Engineer: This site on the pilus assembly protein PilZ, from Desulfuromonadia, mixes oily side chains with acids and amides. How does a 63-residue minibinder cover the first kind without stranding the others away from water?

The target sequence: MEIMEQRRFRRVSFVTESFIAAGNQRLKATLEDLSLRGALLTLAEEPPFAPGDSCSVSIALANSNIVLEFEAEVAHLRGMQVGVKIVRIDLDSMTHLRSIIEFNSAEPDEVRKELSFL

The starting binder: SAMFARFRAKLAKVEEPEKVVYLQLAQQAKFKRMPDPTPEDQRQYDEVMAEMQAKVERLKAAQ

Computed backbone of the complex, before any changes:
Amino acid sequence: MEIMEQRRFRRVSFVTESFIAAGNQRLKATLEDLSLRGALLTLAEEPPFAPGDSCSVSIALANSNIVLEFEAEVAHLRGMQVGVKIVRIDLDSMTHLRSIIEFNSAEPDEVRKELSFL
Amino acid sequence: SAMFARFRAKLAKVEEPEKVVYLQLAQQAKFKRMPDPTPEDQRQYDEVMAEMQAKVERLKAAQ
């Protein structure tokens, strides 16, 4: 069988593919914002979470083998949005996260503004 | 908007495809938070994102 290894010619509209999980549920989410302290996610449905709940988050970056994974705590809810605080993150994920934040944070004041949502 | 000029400047200096992916994520997040984007803002966003995608592909091909 000849399989041509080519990039699929489809419309690629997603930079990330994100999930938030608690208990036996794993829900697809849209990453709205990311910081050294946490993340803001939007679900397609009312979040089955409460502030203080433990959850895990995975964020796969498109066009790469990079996946950020961390354990988190629900910090706040607003409609379909869930703000989570990072509780535990492994070295590989932290290295990627630091690179993303540092690489895109040339201005210290700009970084503080972007991270204040938590 | 100065945002797009700043991202283009960062993109010009990137030599690693994974760092271009970091830029794509950062621009998407920042554009999502832009209040009242104009049609021109949308066009510039689309253009810069396409430039980033083309550079990712060029850098990956050079590896």

Analyst: Every structure and binding effect here is inferred by computation rather than observed.

Engineer: Does A to L at position 29, in the binder's second helix, improve the fit?

Analyst: The starting binder has no reliable placement, so A29 has no assignable contacts. Yes, predicted binding improves greatly, and this becomes the baseline. L29 rests on target strand residues L31 and D33, suggesting that leucine supplies a hydrophobic anchor beyond alanine's reach.

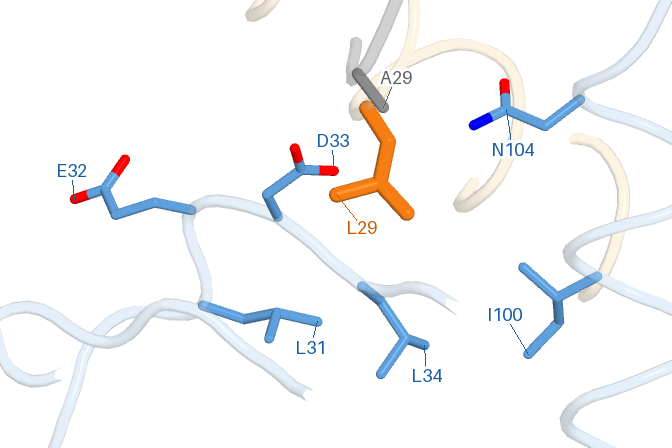
A to L at position 29, with the old side chain gray, the new orange, and target residues including L31, D33 and L34 blue. The close-ups each come from a single predicted structure, whose polar contacts are dashed; the description keeps to bonds found in a majority of the models.

Engineer: Estimate whether V to Q at position 21 improves, impairs or maintains binding.

Analyst: V21, in the second helix, contacts target F14, L61, N63, S64 and I66. The mutation likely impairs binding, so valine stays. Glutamine keeps I66 and hydrogen bonds to the N63 backbone, but binder R33 and Q53 lose hydrogen bonds. The new bond probably cannot repay the lost nonpolar packing.

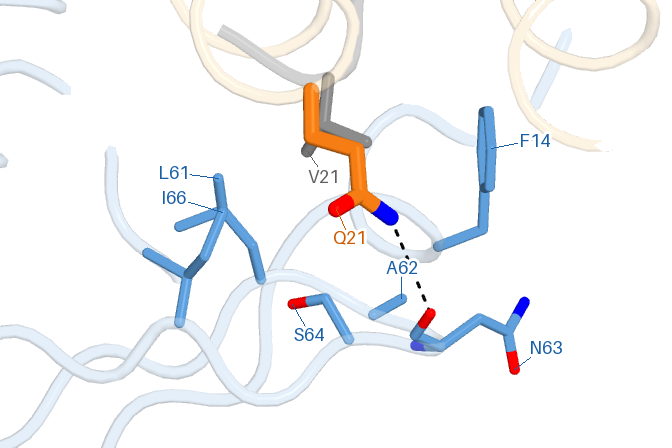
V to Q at position 21, with target F14, L61, N63 and I66.

Engineer: Explain what K to L at position 10 does.

Analyst: K10, in the first helix, grazes target E102, F103 and S105. The mutation severely impairs predicted binding and is dropped. No dependable pose remains. Lysine's charge may suit this acidic neighborhood, though its light contacts do not explain so large an effect.

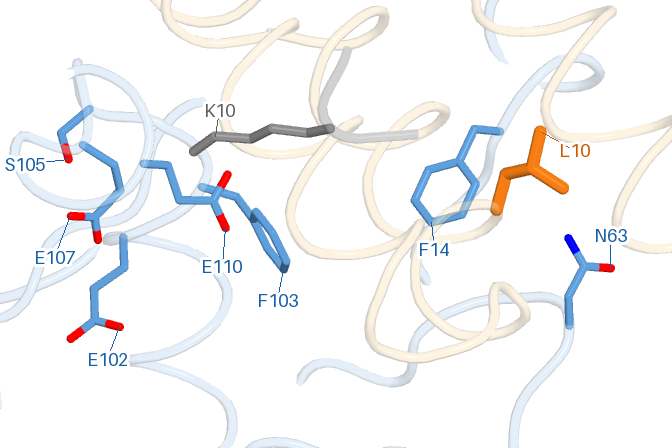
K to L at position 10, overlaid on the baseline pose, with target E102, F103 and S105.

Engineer: Should Q to E at position 53 keep, gain or lose binding?

Analyst: Q53, in the third helix, hydrogen bonds to target N63. The variant is likely to lose heavily, so glutamine stays. The binder's placement becomes uncertain, perhaps because glutamate adds a charge and cannot donate a hydrogen bond.

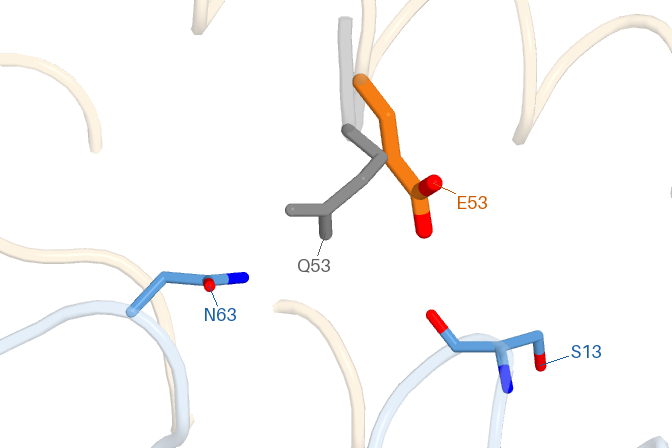
Q to E at position 53, overlaid on the baseline pose, with target S13 and N63.

Engineer: Does L to R at position 23 improve complementarity?

Analyst: L23, in the second helix, lies against target F103. No, predicted binding worsens sharply, and leucine remains. The variant has no settled pose. A long, charged side chain is probably a poor substitute beside that aromatic ring.

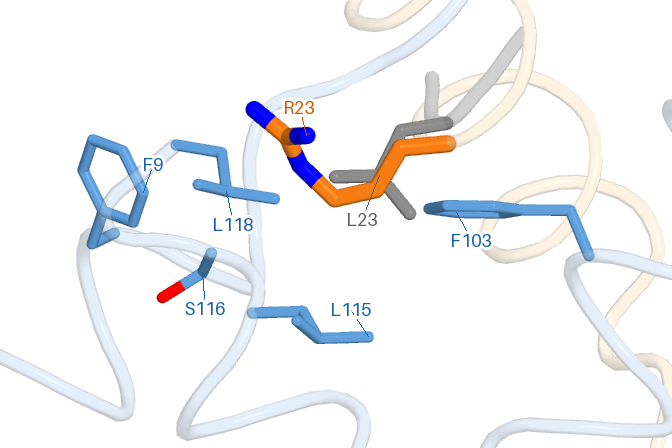
L to R at position 23, with target F9, F103 and L115.

Engineer: What is your estimate for V to L at position 14?

Analyst: V14 sits in a binder loop without a lasting target contact. The mutation likely improves binding and joins the baseline. L14 reaches target F103, so extra hydrophobic length plausibly helps. Elsewhere, binder Q28 meets target V15, and binder Q28 and Q42 bond to the target backbone at S13 and R11, while some packing on target F14 and N63 disappears.

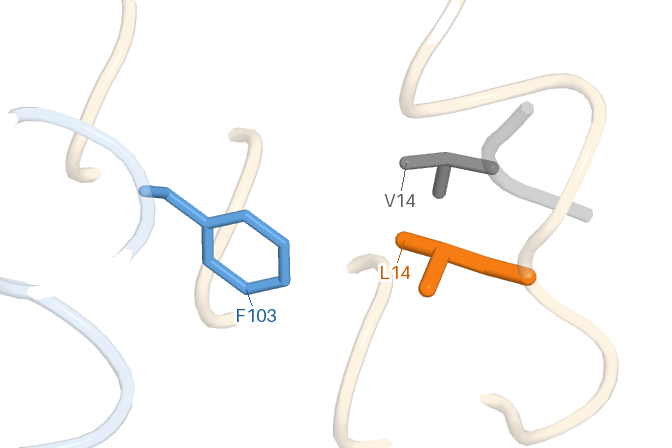
V to L at position 14, with target F103.

Engineer: What does K to A at position 30 do to binding?

Analyst: K30, in the second helix, forms a salt bridge with target E110. The mutation enhances predicted binding and is carried forward. A30 only brushes target N104, but binder L29 shifts from target L31 to L34, and binder R33 bonds to the L34 backbone. Binder K10 trades a hydrogen bond to target F103 for packing. A smaller side chain may let the helix seat better.

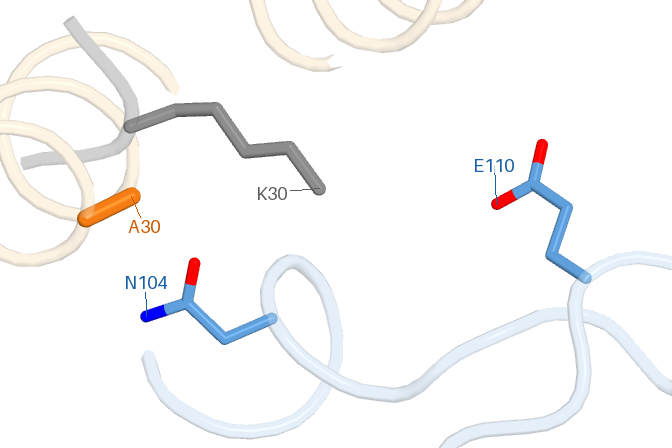
K to A at position 30, with target N104 and E110.

Engineer: Is Q to S at position 24 expected to keep, gain or lose binding?

Analyst: Q24, also in the second helix, skims target V15. A large loss is likely, so the baseline stands. No reliable pose emerges. That faint contact explains little, but serine's small size or weak helix preference might unsettle the binder.

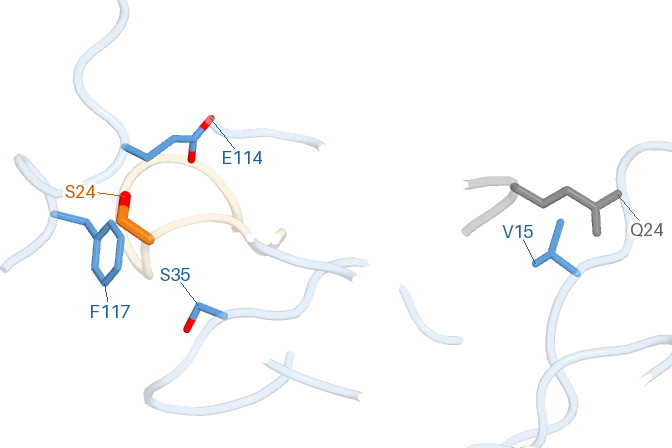
Q to S at position 24, overlaid on the baseline pose, with target V15 and S35.

Engineer: Does L to P at position 29 improve the interface?

Analyst: L29 now presses against target D33 and L34. No, modelled binding is far worse, and leucine stays. The binder has no convincing placement. Proline probably removes the anchor while also distorting the helix, since it lacks a backbone amide hydrogen.

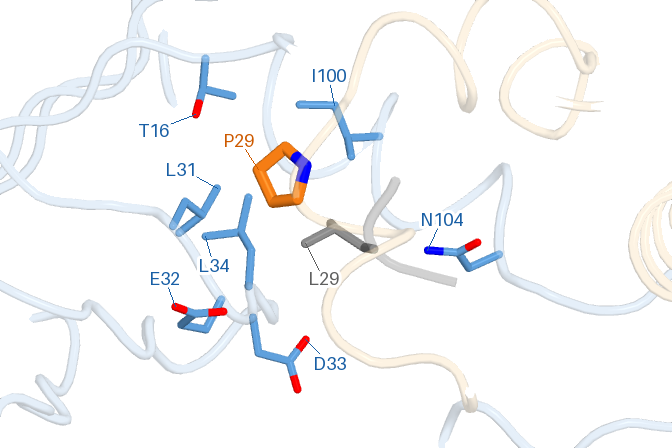
L to P at position 29, overlaid on the baseline pose, with target L31, D33 and L34.

Engineer: Estimate the effect of D to R at position 46.

Analyst: D46, in the third helix, has no consistent target partner. The mutation likely maintains binding and is not adopted. Arginine finds no partner either, which may be why reversing the charge matters little.

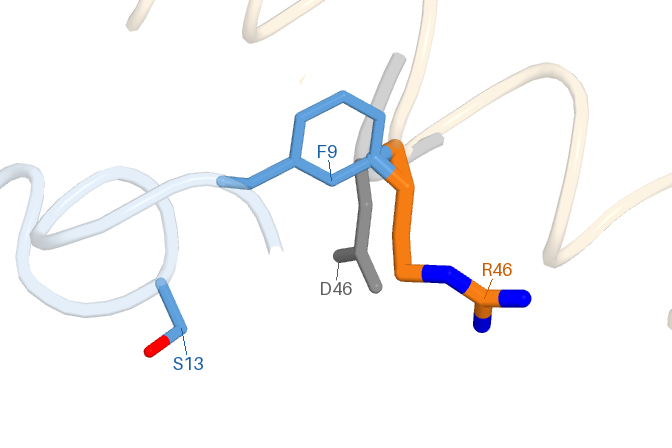
D to R at position 46, with target F9 and S13.

Engineer: Explain how R to Y at position 6 affects binding.

Analyst: R6, in the first helix, makes a salt bridge with target E110. Predicted binding is essentially unchanged, so arginine stays. Tyrosine hydrogen bonds to the backbone of target F103, and the second helix gains packing on target F14 while binder Q28 leaves target V15. These exchanges may cancel.

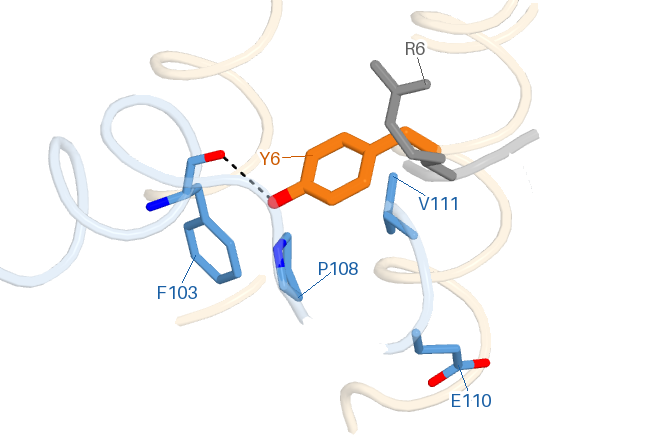
R to Y at position 6, with target F103 and E110.

Engineer: Would V to T at position 56 keep, gain or lose binding?

Analyst: V56, in the third helix, lightly touches target N63. The variant is likely to keep binding, without replacing the baseline. Threonine makes the same glancing contact, suggesting a peripheral position. Binder R6 gains a salt bridge to target E107, and binder K10 a bond to the target F103 backbone, without evident benefit.

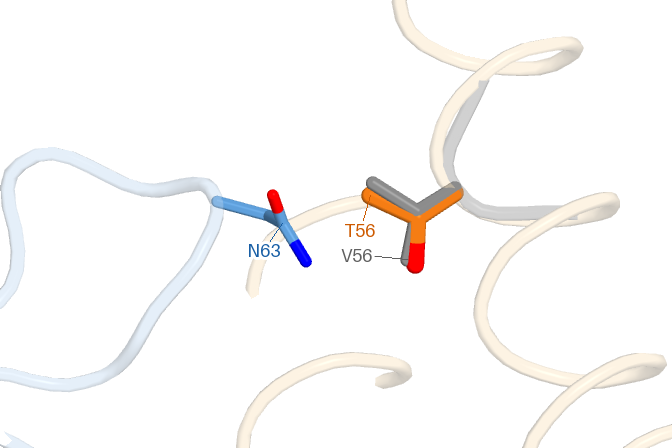
V to T at position 56, with the baseline overlaid on the variant's pose beside target N63.

Engineer: Does A to T at position 26 improve complementarity?

Analyst: A26, in the second helix, just reaches target I100, F103 and N104. No, predicted binding worsens greatly, so alanine remains. Threonine bonds to the I100 backbone and contacts F103 and N104, but binder K10 loses F103, and binder L29 loses target D33 and L34. Its branched side chain may wedge the surfaces apart.

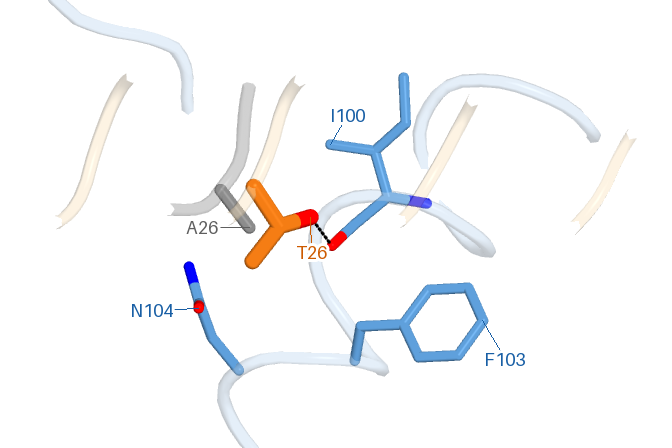
A to T at position 26, with target I100, F103 and N104.

Engineer: Estimate whether V to A at position 56 changes binding.

Analyst: Valine offers only that slight contact with target N63. The mutation likely maintains binding, and the baseline holds. Alanine has no persistent contact, which, alongside the threonine result, suggests this side chain contributes little.

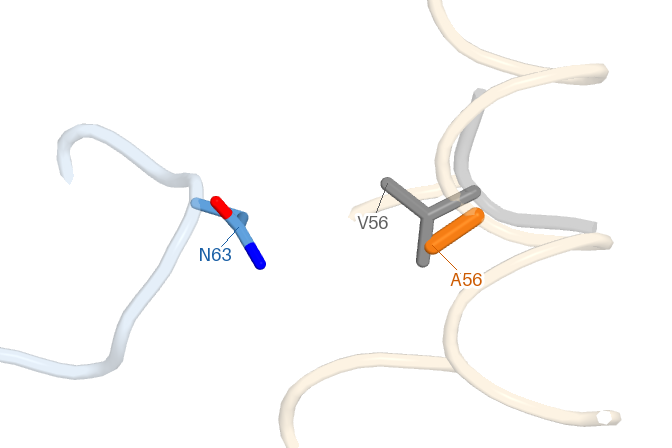
V to A at position 56, with target N63.

Engineer: What does D to Y at position 46 do?

Analyst: D46 still lacks a regular target contact. Computed binding stays about level, and aspartate is retained. Tyrosine reaches target S13, while the second helix gains target F14 and binder Q28 loses target V15. As with arginine, the position appears permissive.

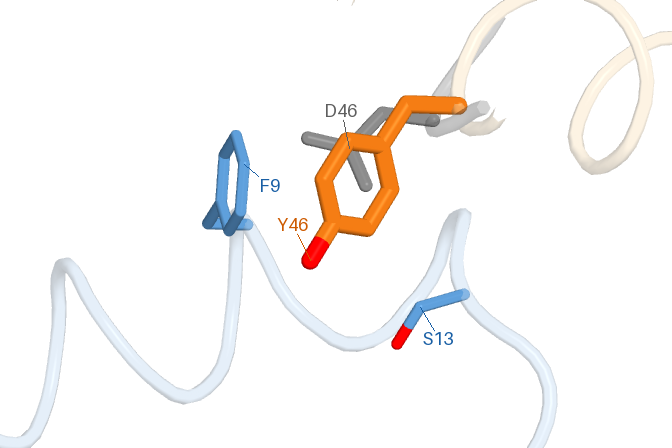
D to Y at position 46, with target F9 and S13.

Engineer: Should Q to I at position 24 keep, gain or lose binding?

Analyst: Q24 sits at the edge of target V15. The variant is likely to keep binding and is not carried forward. Isoleucine packs against V15, and binder Y22 gains target L61. Given serine's result, sufficient bulk may matter more here than the amide.

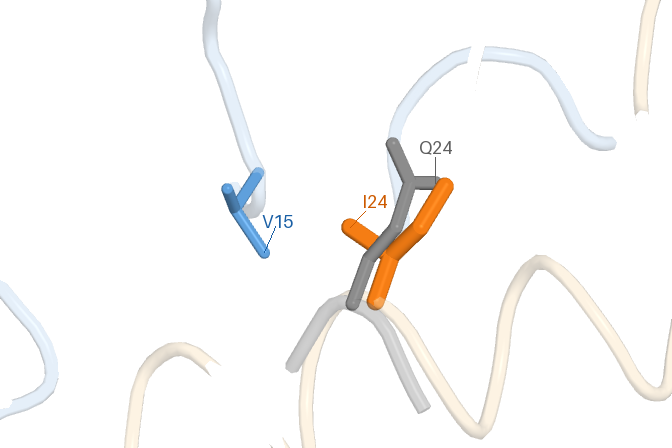
Q to I at position 24, with target V15.

Engineer: Which design comes out best overall?

Analyst: The one combining A to L at position 29, V to L at position 14 and K to A at position 30. It has a confidently modelled interface and far better predicted binding than the start.

Its sequence: SAMFARFRAKLAKLEEPEKVVYLQLAQQLAFKRMPDPTPEDQRQYDEVMAEMQAKVERLKAAQ

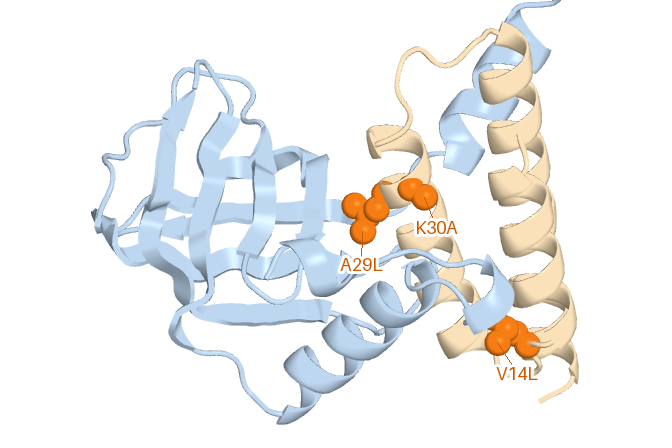
The final complex, with the target pale blue, the binder pale orange, and the changed side chains L14, L29 and A30 as orange spheres.

Engineer: What does this target want from a binder?

Analyst: The predictions favor a hydrophobic face on the second helix. Binder V21 covers target L61 and I66, and binder L29 meets target D33 and L34. Between them, binder Y22 and L25 both pack against target I100, with Y22 also bonding to target H96, although neither is varied here. Leucines at binder positions 14 and 23 suit target F103, and alanines at 26 and 30 appear to allow close approach.

Around that face, the models favor lysine at position 10 and glutamine at 53, which bonds to target N63. Binder R6, K32 and R33 pair with target E110, E32 and D33, respectively. Positions 6, 46 and 56 tolerate the mutations tried, and 24 accepts glutamine or isoleucine.

The predictions disfavor polar or charged replacements at 21 and 23, leucine at 10, serine at 24, added bulk at 26, proline at 29 and an acid at 53. A new hydrogen bond seems a poor trade when it displaces the surrounding packing.